# Side-chain choices in a nanobody against a DUF2188 protein

The starting design is a 121-residue nanobody (VHH) modelled against a helix, a strand and an adjoining loop of a DUF2188 domain-containing protein from Sphingomonadaceae.

Target sequence: MYQIIGVQTNGKEVAVAATAKAAEALTHFRAAQNLPFAQIRVLSPDGQQISGFELSRRYDAEIRATMD

Starting nanobody: QVQLQESGGGLVQPGGSLRLSCAASGFTFGYSVWSWVRQAPGEGREWVSSIFASGGSTWYADSVKGRFTIARDNVKNTLYLLMDSLKSDDTAVYYCAKYIEYPSGREYYYWGQGTQVTVSS

Computed backbone of the complex, before any changes:
Amino acid sequence: MYQIIGVQTNGKEVAVAATAKAAEALTHFRAAQNLPFAQIRVLSPDGQQISGFELSRRYDAEIRATMD
Amino acid sequence: QVQLQESGGGLVQPGGSLRLSCAASGFTFGYSVWSWVRQAPGEGREWVSSIFASGGSTWYADSVKGRFTIARDNVKNTLYLLMDSLKSDDTAVYYCAKYIEYPSGREYYYWGQGTQVTVSS
Repeated sequence: MYQIIGVQTNGKEVAVAATAKAAEALTHFRAAQNLPFAQIRVLSPDGQQISGFELSRRYDAEIRATMD
Repeated sequence: QVQLQESGGGLVQPGGSLRLSCAASGFTFGYSVWSWVRQAPGEGREWVSSIFASGGSTWYADSVKGRFTIARDNVKNTLYLLMDSLKSDDTAVYYCAKYIEYPSGREYYYWGQGTQVTVSS
């Protein structure tokens, strides 16, 4: 599962969303941008922290067919 | 265009319960996330809870988990926050917010005006 983690202004981390698909994770990540978090982190399904830019790249990869 | 109107705030004793409502005007198509955010006197805003509109998945801040329940009514286009076991620390103005992503890819963020909840010690 991708996880969207919000860091509240008091430094505590909370899960704001979890989803199996990068497209849905990106939607949650974007929704959280206007919420009062000091930081928003994305965890990949293998538990690695990735950037919002990397999440966007994974979304693009998921929707692109492997065709040349 | 979407407008959000909160209601249901008021004065309650510790241990009491309240239900907040947030009615959305206007019609929307697409994916959305509803959220509750609160702001206590002299403090910054704190995210409280979110619900994903199409899947119904819910998420809570640790400070309210087990005491608050977020819910929505798709027919009435209304978001709810059911608050139980209220504490003085829950005293705040509560805002609802809605993020909407249309099929065109356009994104919009909307906020209500807030409703006051006061838990007297």

The binder's CDR loops cover the helix: V33 meets target A31, F52 meets T27 and H28, and Y99, E101, E107 and Y109 gather around R30. Binder W59 lies along target strand residues V16 to A18, while framework W47 reaches V14, V16 and the L35 to F37 loop. Numbering is sequential along each chain and follows no antibody scheme.

All structures and outcomes here are predicted, and none is measured. Each step is compared with the parent sequence, the best design up to that point.

## 1. F52R

F52R is predicted to be neutral, so the parent sequence stays. The CDR2 phenylalanine rests against target T27 and H28, whereas arginine only grazes E24 and H28. The ring's packing appears dispensable, and a positive charge near E24 brings no evident reward.

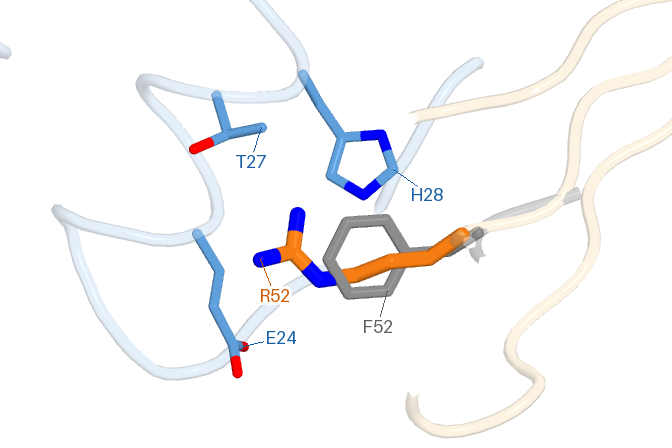
F52R beside target E24, T27 and H28, with the old side chain gray, the new one orange and target residues blue. The close-ups each come from a single predicted structure, whose polar contacts are dashed; the discussion ignores those that don't recur across predictions.

## 2. F52Y/W59L

The calculation disfavors F52Y/W59L. Tyrosine keeps the helix contacts at position 52 and adds target E24. Leucine at 59 reaches target H28 but gives up A18, and binder W47 loses target P36. Poorer coverage of the strand is a plausible cause, though neither substitution is tested alone.

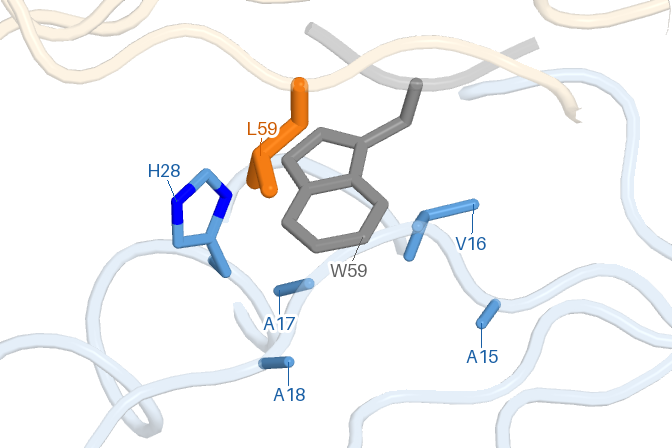
W59L with target A15 to A18 and H28.

## 3. E107R

E107R is predicted to bind better and joins the parent sequence. In CDR3, a salt bridge to target R30 gives way to an arginine lying against R30, which puts two positive charges close together. Arginines can stack their flat guanidinium groups, but the contacts do not explain why this should outdo a salt bridge.

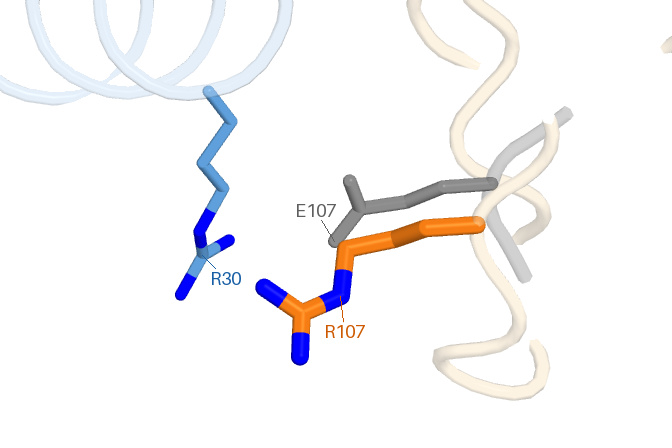
E107R next to target R30.

## 4. Y31H/V33L

Y31H/V33L, in CDR1, is computed to be unfavorable. Histidine loses the tyrosine's faint contact with target A23 and T27. Leucine retains target H28 and A31 but loses T27, suggesting that a longer side chain fits the helix less well, although either substitution could be responsible.

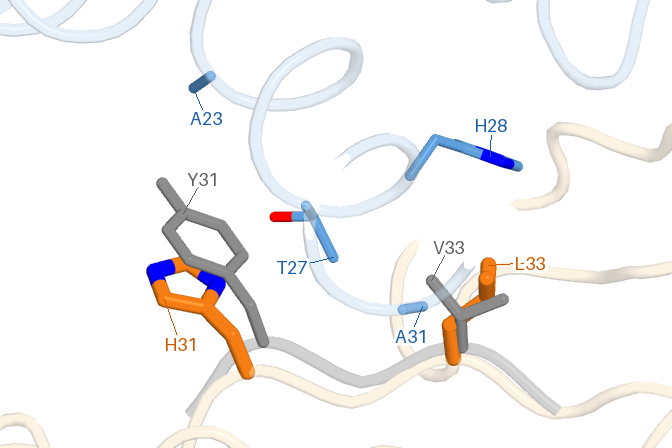
Y31H/V33L with target A23, T27, H28 and A31.

## 5. S50D/S57D

S50D/S57D is predicted to be strongly deleterious. In the parent, binder S50 brushes target L35 and binder S57 hydrogen-bonds to target E24. The variant cannot be placed reliably, so any explanation is an inference: one carboxylate would face a hydrophobic leucine, and the other a repelling glutamate.

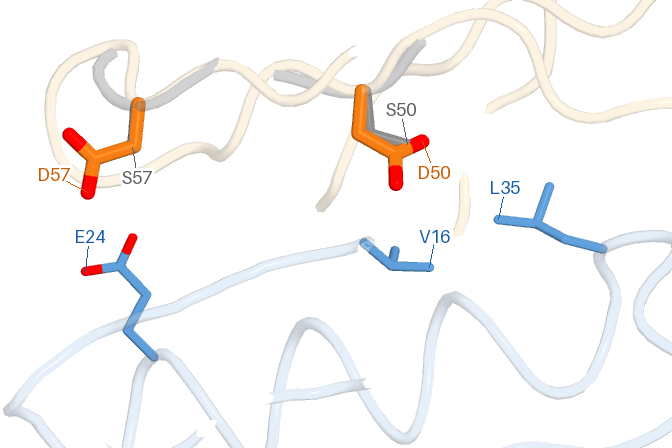
S50D/S57D laid onto the parent's pose, with target V16, E24 and L35.

## 6. Y108D

The calculation is indifferent to Y108D, which is not kept. Neither side chain holds a stable contact with the target, which probably explains why this CDR3 position tolerates so large a chemical change.

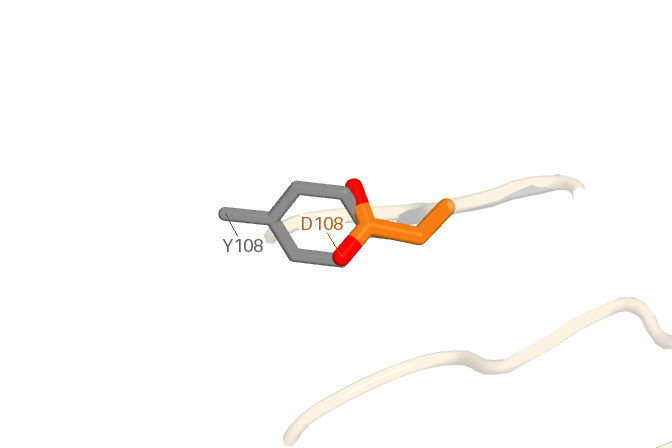
Y108D, with no target residue near enough to draw.

## 7. Y109L

With Y109L, the nanobody is predicted to bind worse. Tyrosine hydrogen-bonds to the backbone of target R30 and lies against R30, A31 and N34. Leucine retains only N34. It preserves hydrophobicity but lacks the ring's reach and the hydroxyl, both of which probably matter here.

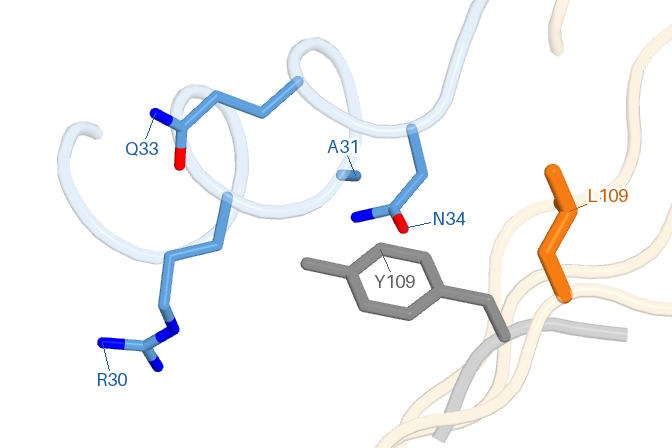
Y109L with target R30, A31, Q33 and N34.

## 8. V33I

V33I is predicted to be deleterious. Isoleucine touches the same target residues as valine: T27, H28 and A31. However, binder F52 loses target E24 and T27, and contact with target L35 passes from binder S35 to W47. One extra carbon may be enough to shift how the binder sits.

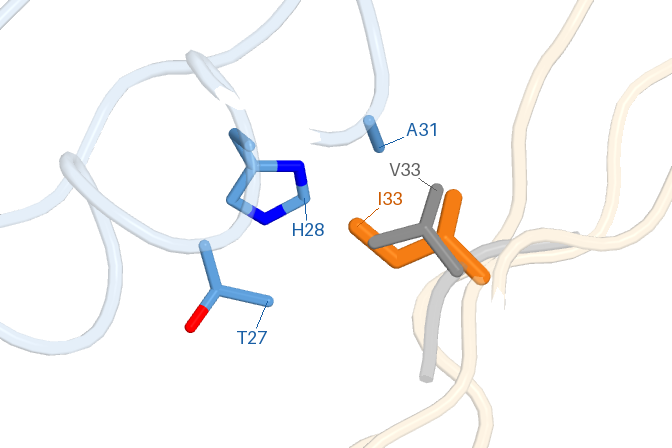
V33I against target T27, H28 and A31.

## 9. V33S/W59Y

V33S/W59Y is disfavored by the calculation. Tyrosine preserves the packing along target V16 to A18 and adds a hydrogen bond to the A18 backbone. Serine, however, keeps only a light touch on target A31. Lost helix packing may outweigh the new bond, but the two effects are not separated.

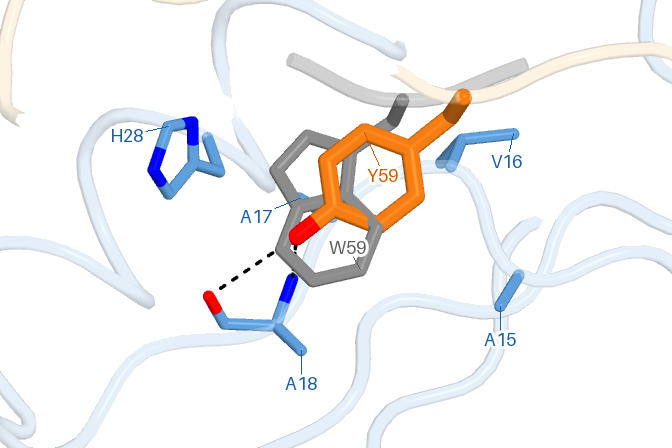
W59Y with target A15 to A18 and H28.

## 10. Y31T/T58S

Y31T/T58S is computed to be favorable, and both substitutions are carried forward. Threonine settles against target T27, which tyrosine scarcely reaches, and binder W59 gains target H28. Position 58 has no lasting target contact in either form. A closer fit to the helix is plausible, but neither substitution can take sole credit.

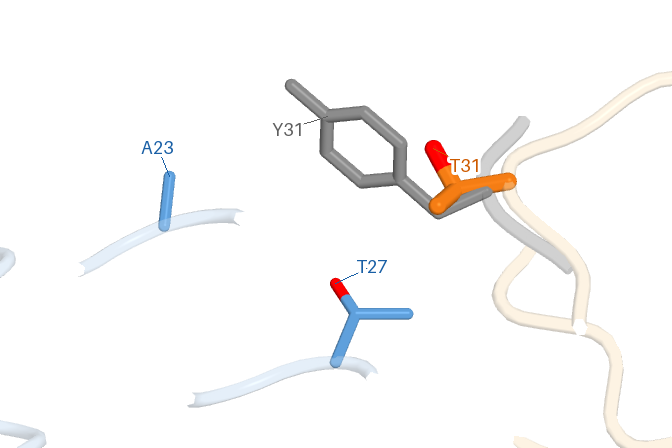
Y31T beside target A23 and T27.

## 11. W59I

W59I is predicted to bind far worse. Tryptophan spans target V16, A17, A18 and H28, bridging strand and helix, while isoleucine meets only V16. This single substitution suggests that a surface rich in small side chains needs a broad ring to cover it.

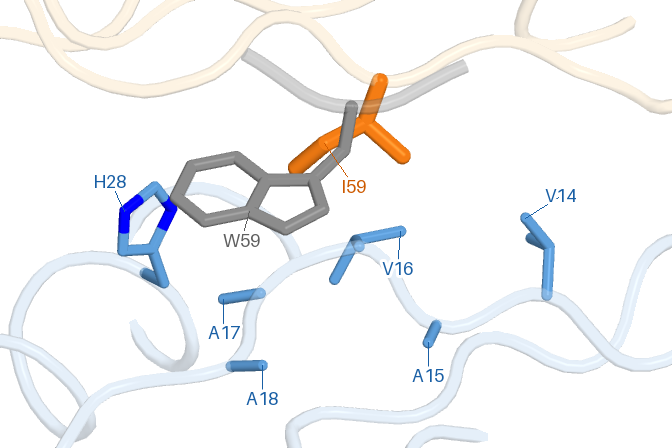
W59I with target V14 to A18 and H28.

## 12. T31N/Y99D

The calculation strongly disfavors T31N/Y99D. In the parent, binder T31 touches target T27, and binder Y99 lies across T27, R30 and A31. No dependable binding arrangement emerges for the variant. Aspartate could in principle pair with R30, but would sacrifice the aromatic surface covering the helix.

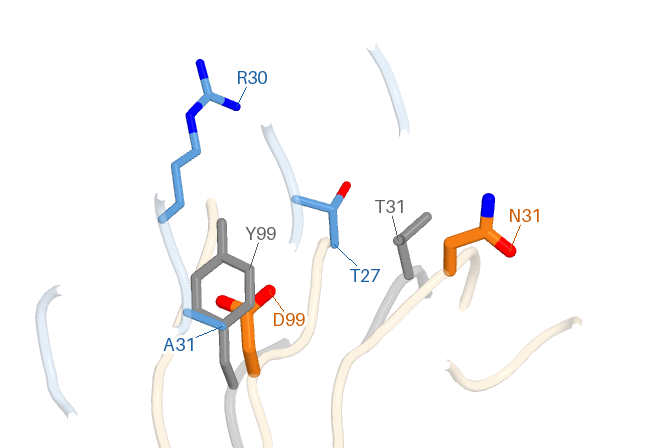
T31N/Y99D with target T27, R30 and A31.

## 13. T31R/Y99N

T31R/Y99N is computed to be highly unfavorable. The same helix contacts are at stake, and the binder's placement is again uncertain. Asparagine is uncharged, so losing the Y99 ring is a likelier shared cause than adding negative charge, although position 31 changes in both steps.

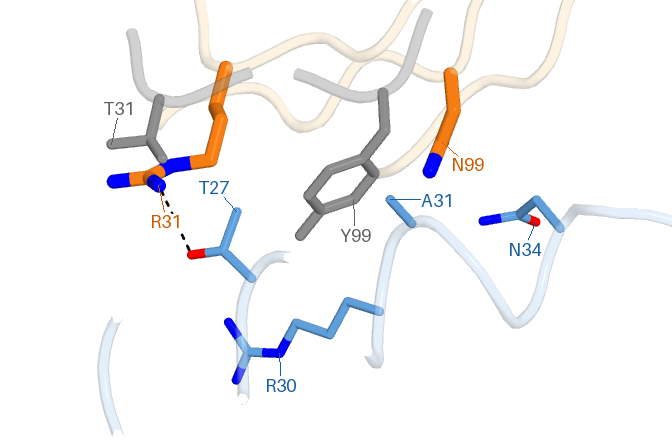
T31R/Y99N with target T27, R30, A31 and N34.

## 14. G55T

G55T is predicted to be beneficial and enters the parent sequence. This CDR2 position makes no persistent target contact before or after, and binder T31 and F52 both lose target T27. The contacts do not explain the gain. Replacing a flexible glycine might steady the loop, but that is conjecture.

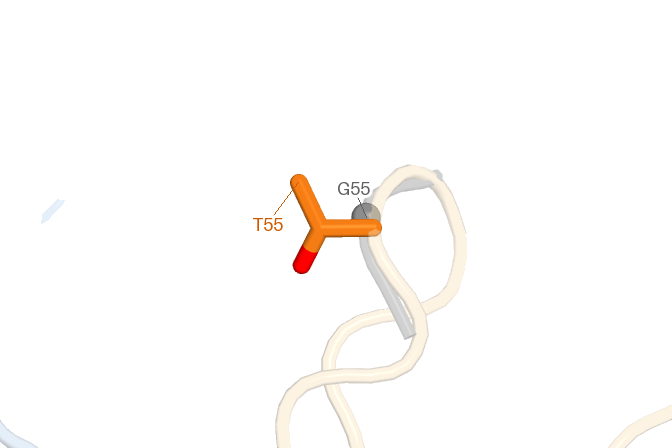
G55T, with no target residue near enough to draw.

## 15. V33W

For V33W, the predicted effect is strongly deleterious. Tryptophan still meets target H28 and A31, but binder W47, F52 and W111 lose target P36, E24 and N34, respectively. Such scattered losses suggest that the bulky ring acts as a wedge.

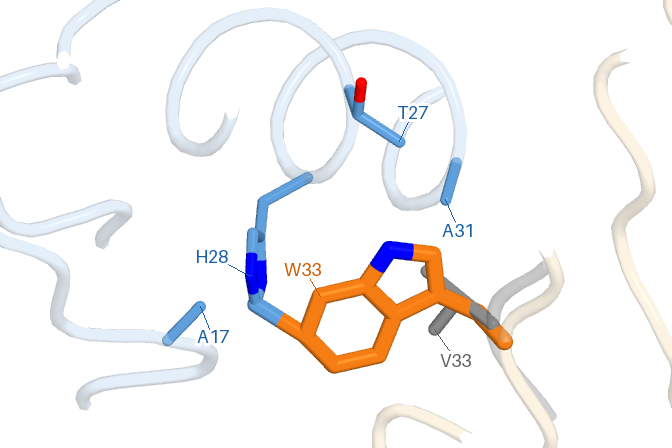
V33W with target A17, T27, H28 and A31.

## 16. V33L/S58T

V33L/S58T is predicted to bind much worse. Leucine keeps target A31 but loses H28, while binder S35 and W111 lose target L35 and N34. The restored T58 has no stable target contact. Leucine is the likelier cause, given the other results at 33, though the reversion may contribute.

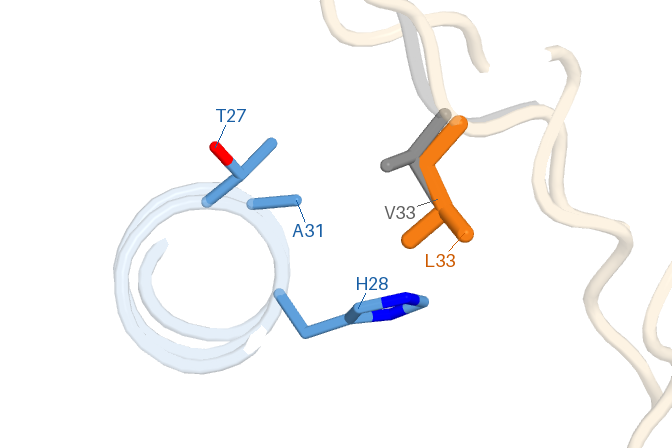
V33L against target T27, H28 and A31.

## 17. Y99T/Y109D

Y99T/Y109D is heavily disfavored by the calculation. Together the parent's tyrosines cover target T27, R30, A31 and N34, with Y109 bonding to the R30 backbone. The variant has no trustworthy docked position, presumably because two short polar side chains cannot replace that coverage.

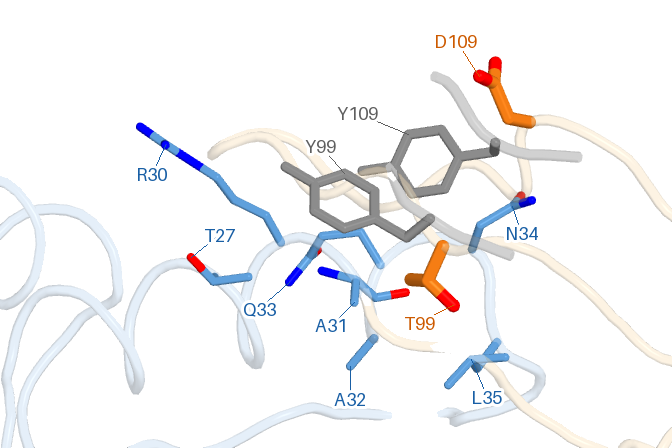
Y99T/Y109D laid onto the parent's pose, with target T27 and R30 to L35.

## 18. S50K

S50K is computed to be very unfavorable. Serine sits just within reach of target L35, and with lysine the complex cannot be modelled with confidence. Together with step 5, this suggests that the site has little tolerance for added bulk or for charge of either sign.

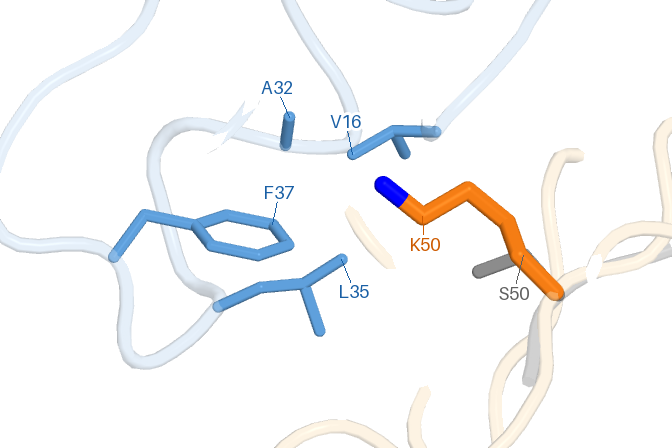
S50K laid onto the parent's pose, with target V16, A32, L35 and F37.

## 19. F52L

The predicted effect of F52L is neutral, leaving the parent sequence unchanged. Phenylalanine contacts target E24 and H28, whereas leucine only skims H28, and binder T31 regains target T27. As in step 1, the ring seems replaceable.

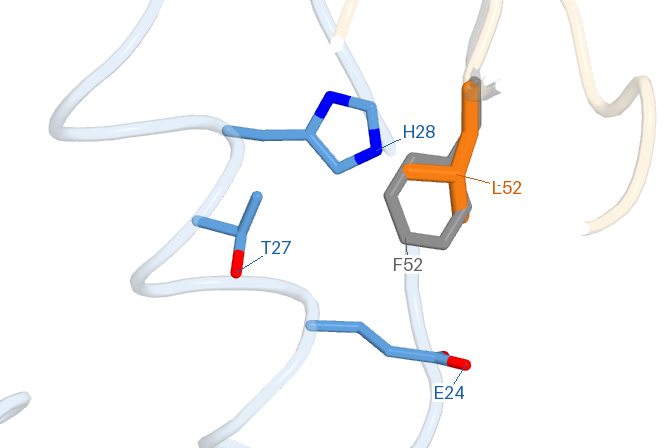
F52L beside target E24, T27 and H28.

## What the target wants from a binder

The best design carries Y31T/G55T/T58S/E107R and is predicted to bind far better than the start, with a confidently modelled interface.

Final nanobody: QVQLQESGGGLVQPGGSLRLSCAASGFTFGTSVWSWVRQAPGEGREWVSSIFASTGSSWYADSVKGRFTIARDNVKNTLYLLMDSLKSDDTAVYYCAKYIEYPSGRRYYYWGQGTQVTVSS

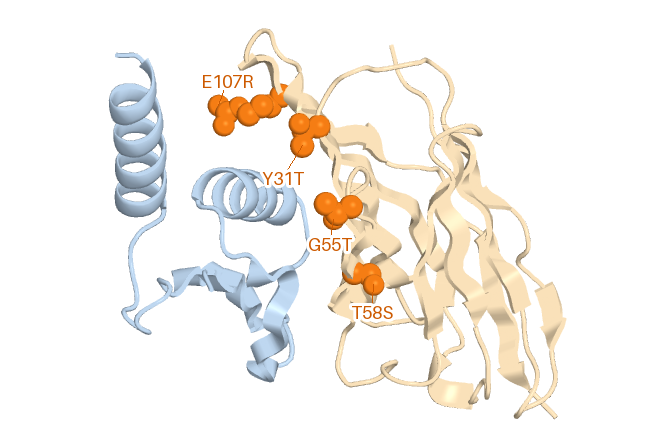
The whole final complex, with the target pale blue, the binder pale orange and side chains that differ from the start as orange spheres.

The predictions favor broad aromatic side chains on the binder: tryptophan at 59 over the target's V16 to A18 strand, and tyrosines at 99 and 109 over the helix around R30 and A31. The evidence for Y99 comes only from paired substitutions. Binder V37, R45 and W47 cover target P36, and binder E101 forms a salt bridge with R30, but none of these is varied.

Between the rings, the calculation prefers small residues. Valine suits binder position 33, where every variant with a larger or more polar residue fares worse, and serine suits position 50. It also favors arginine over glutamate at 107, threonine at 55, and T31 together with S58, preferences that contacts alone would hardly reveal. Positions 52 and 108 tolerate the single substitutions tried.

The predictions argue against shrinking the main aromatic contacts, adding bulk at 33, or placing a charge at 50 beside the target's hydrophobic loop.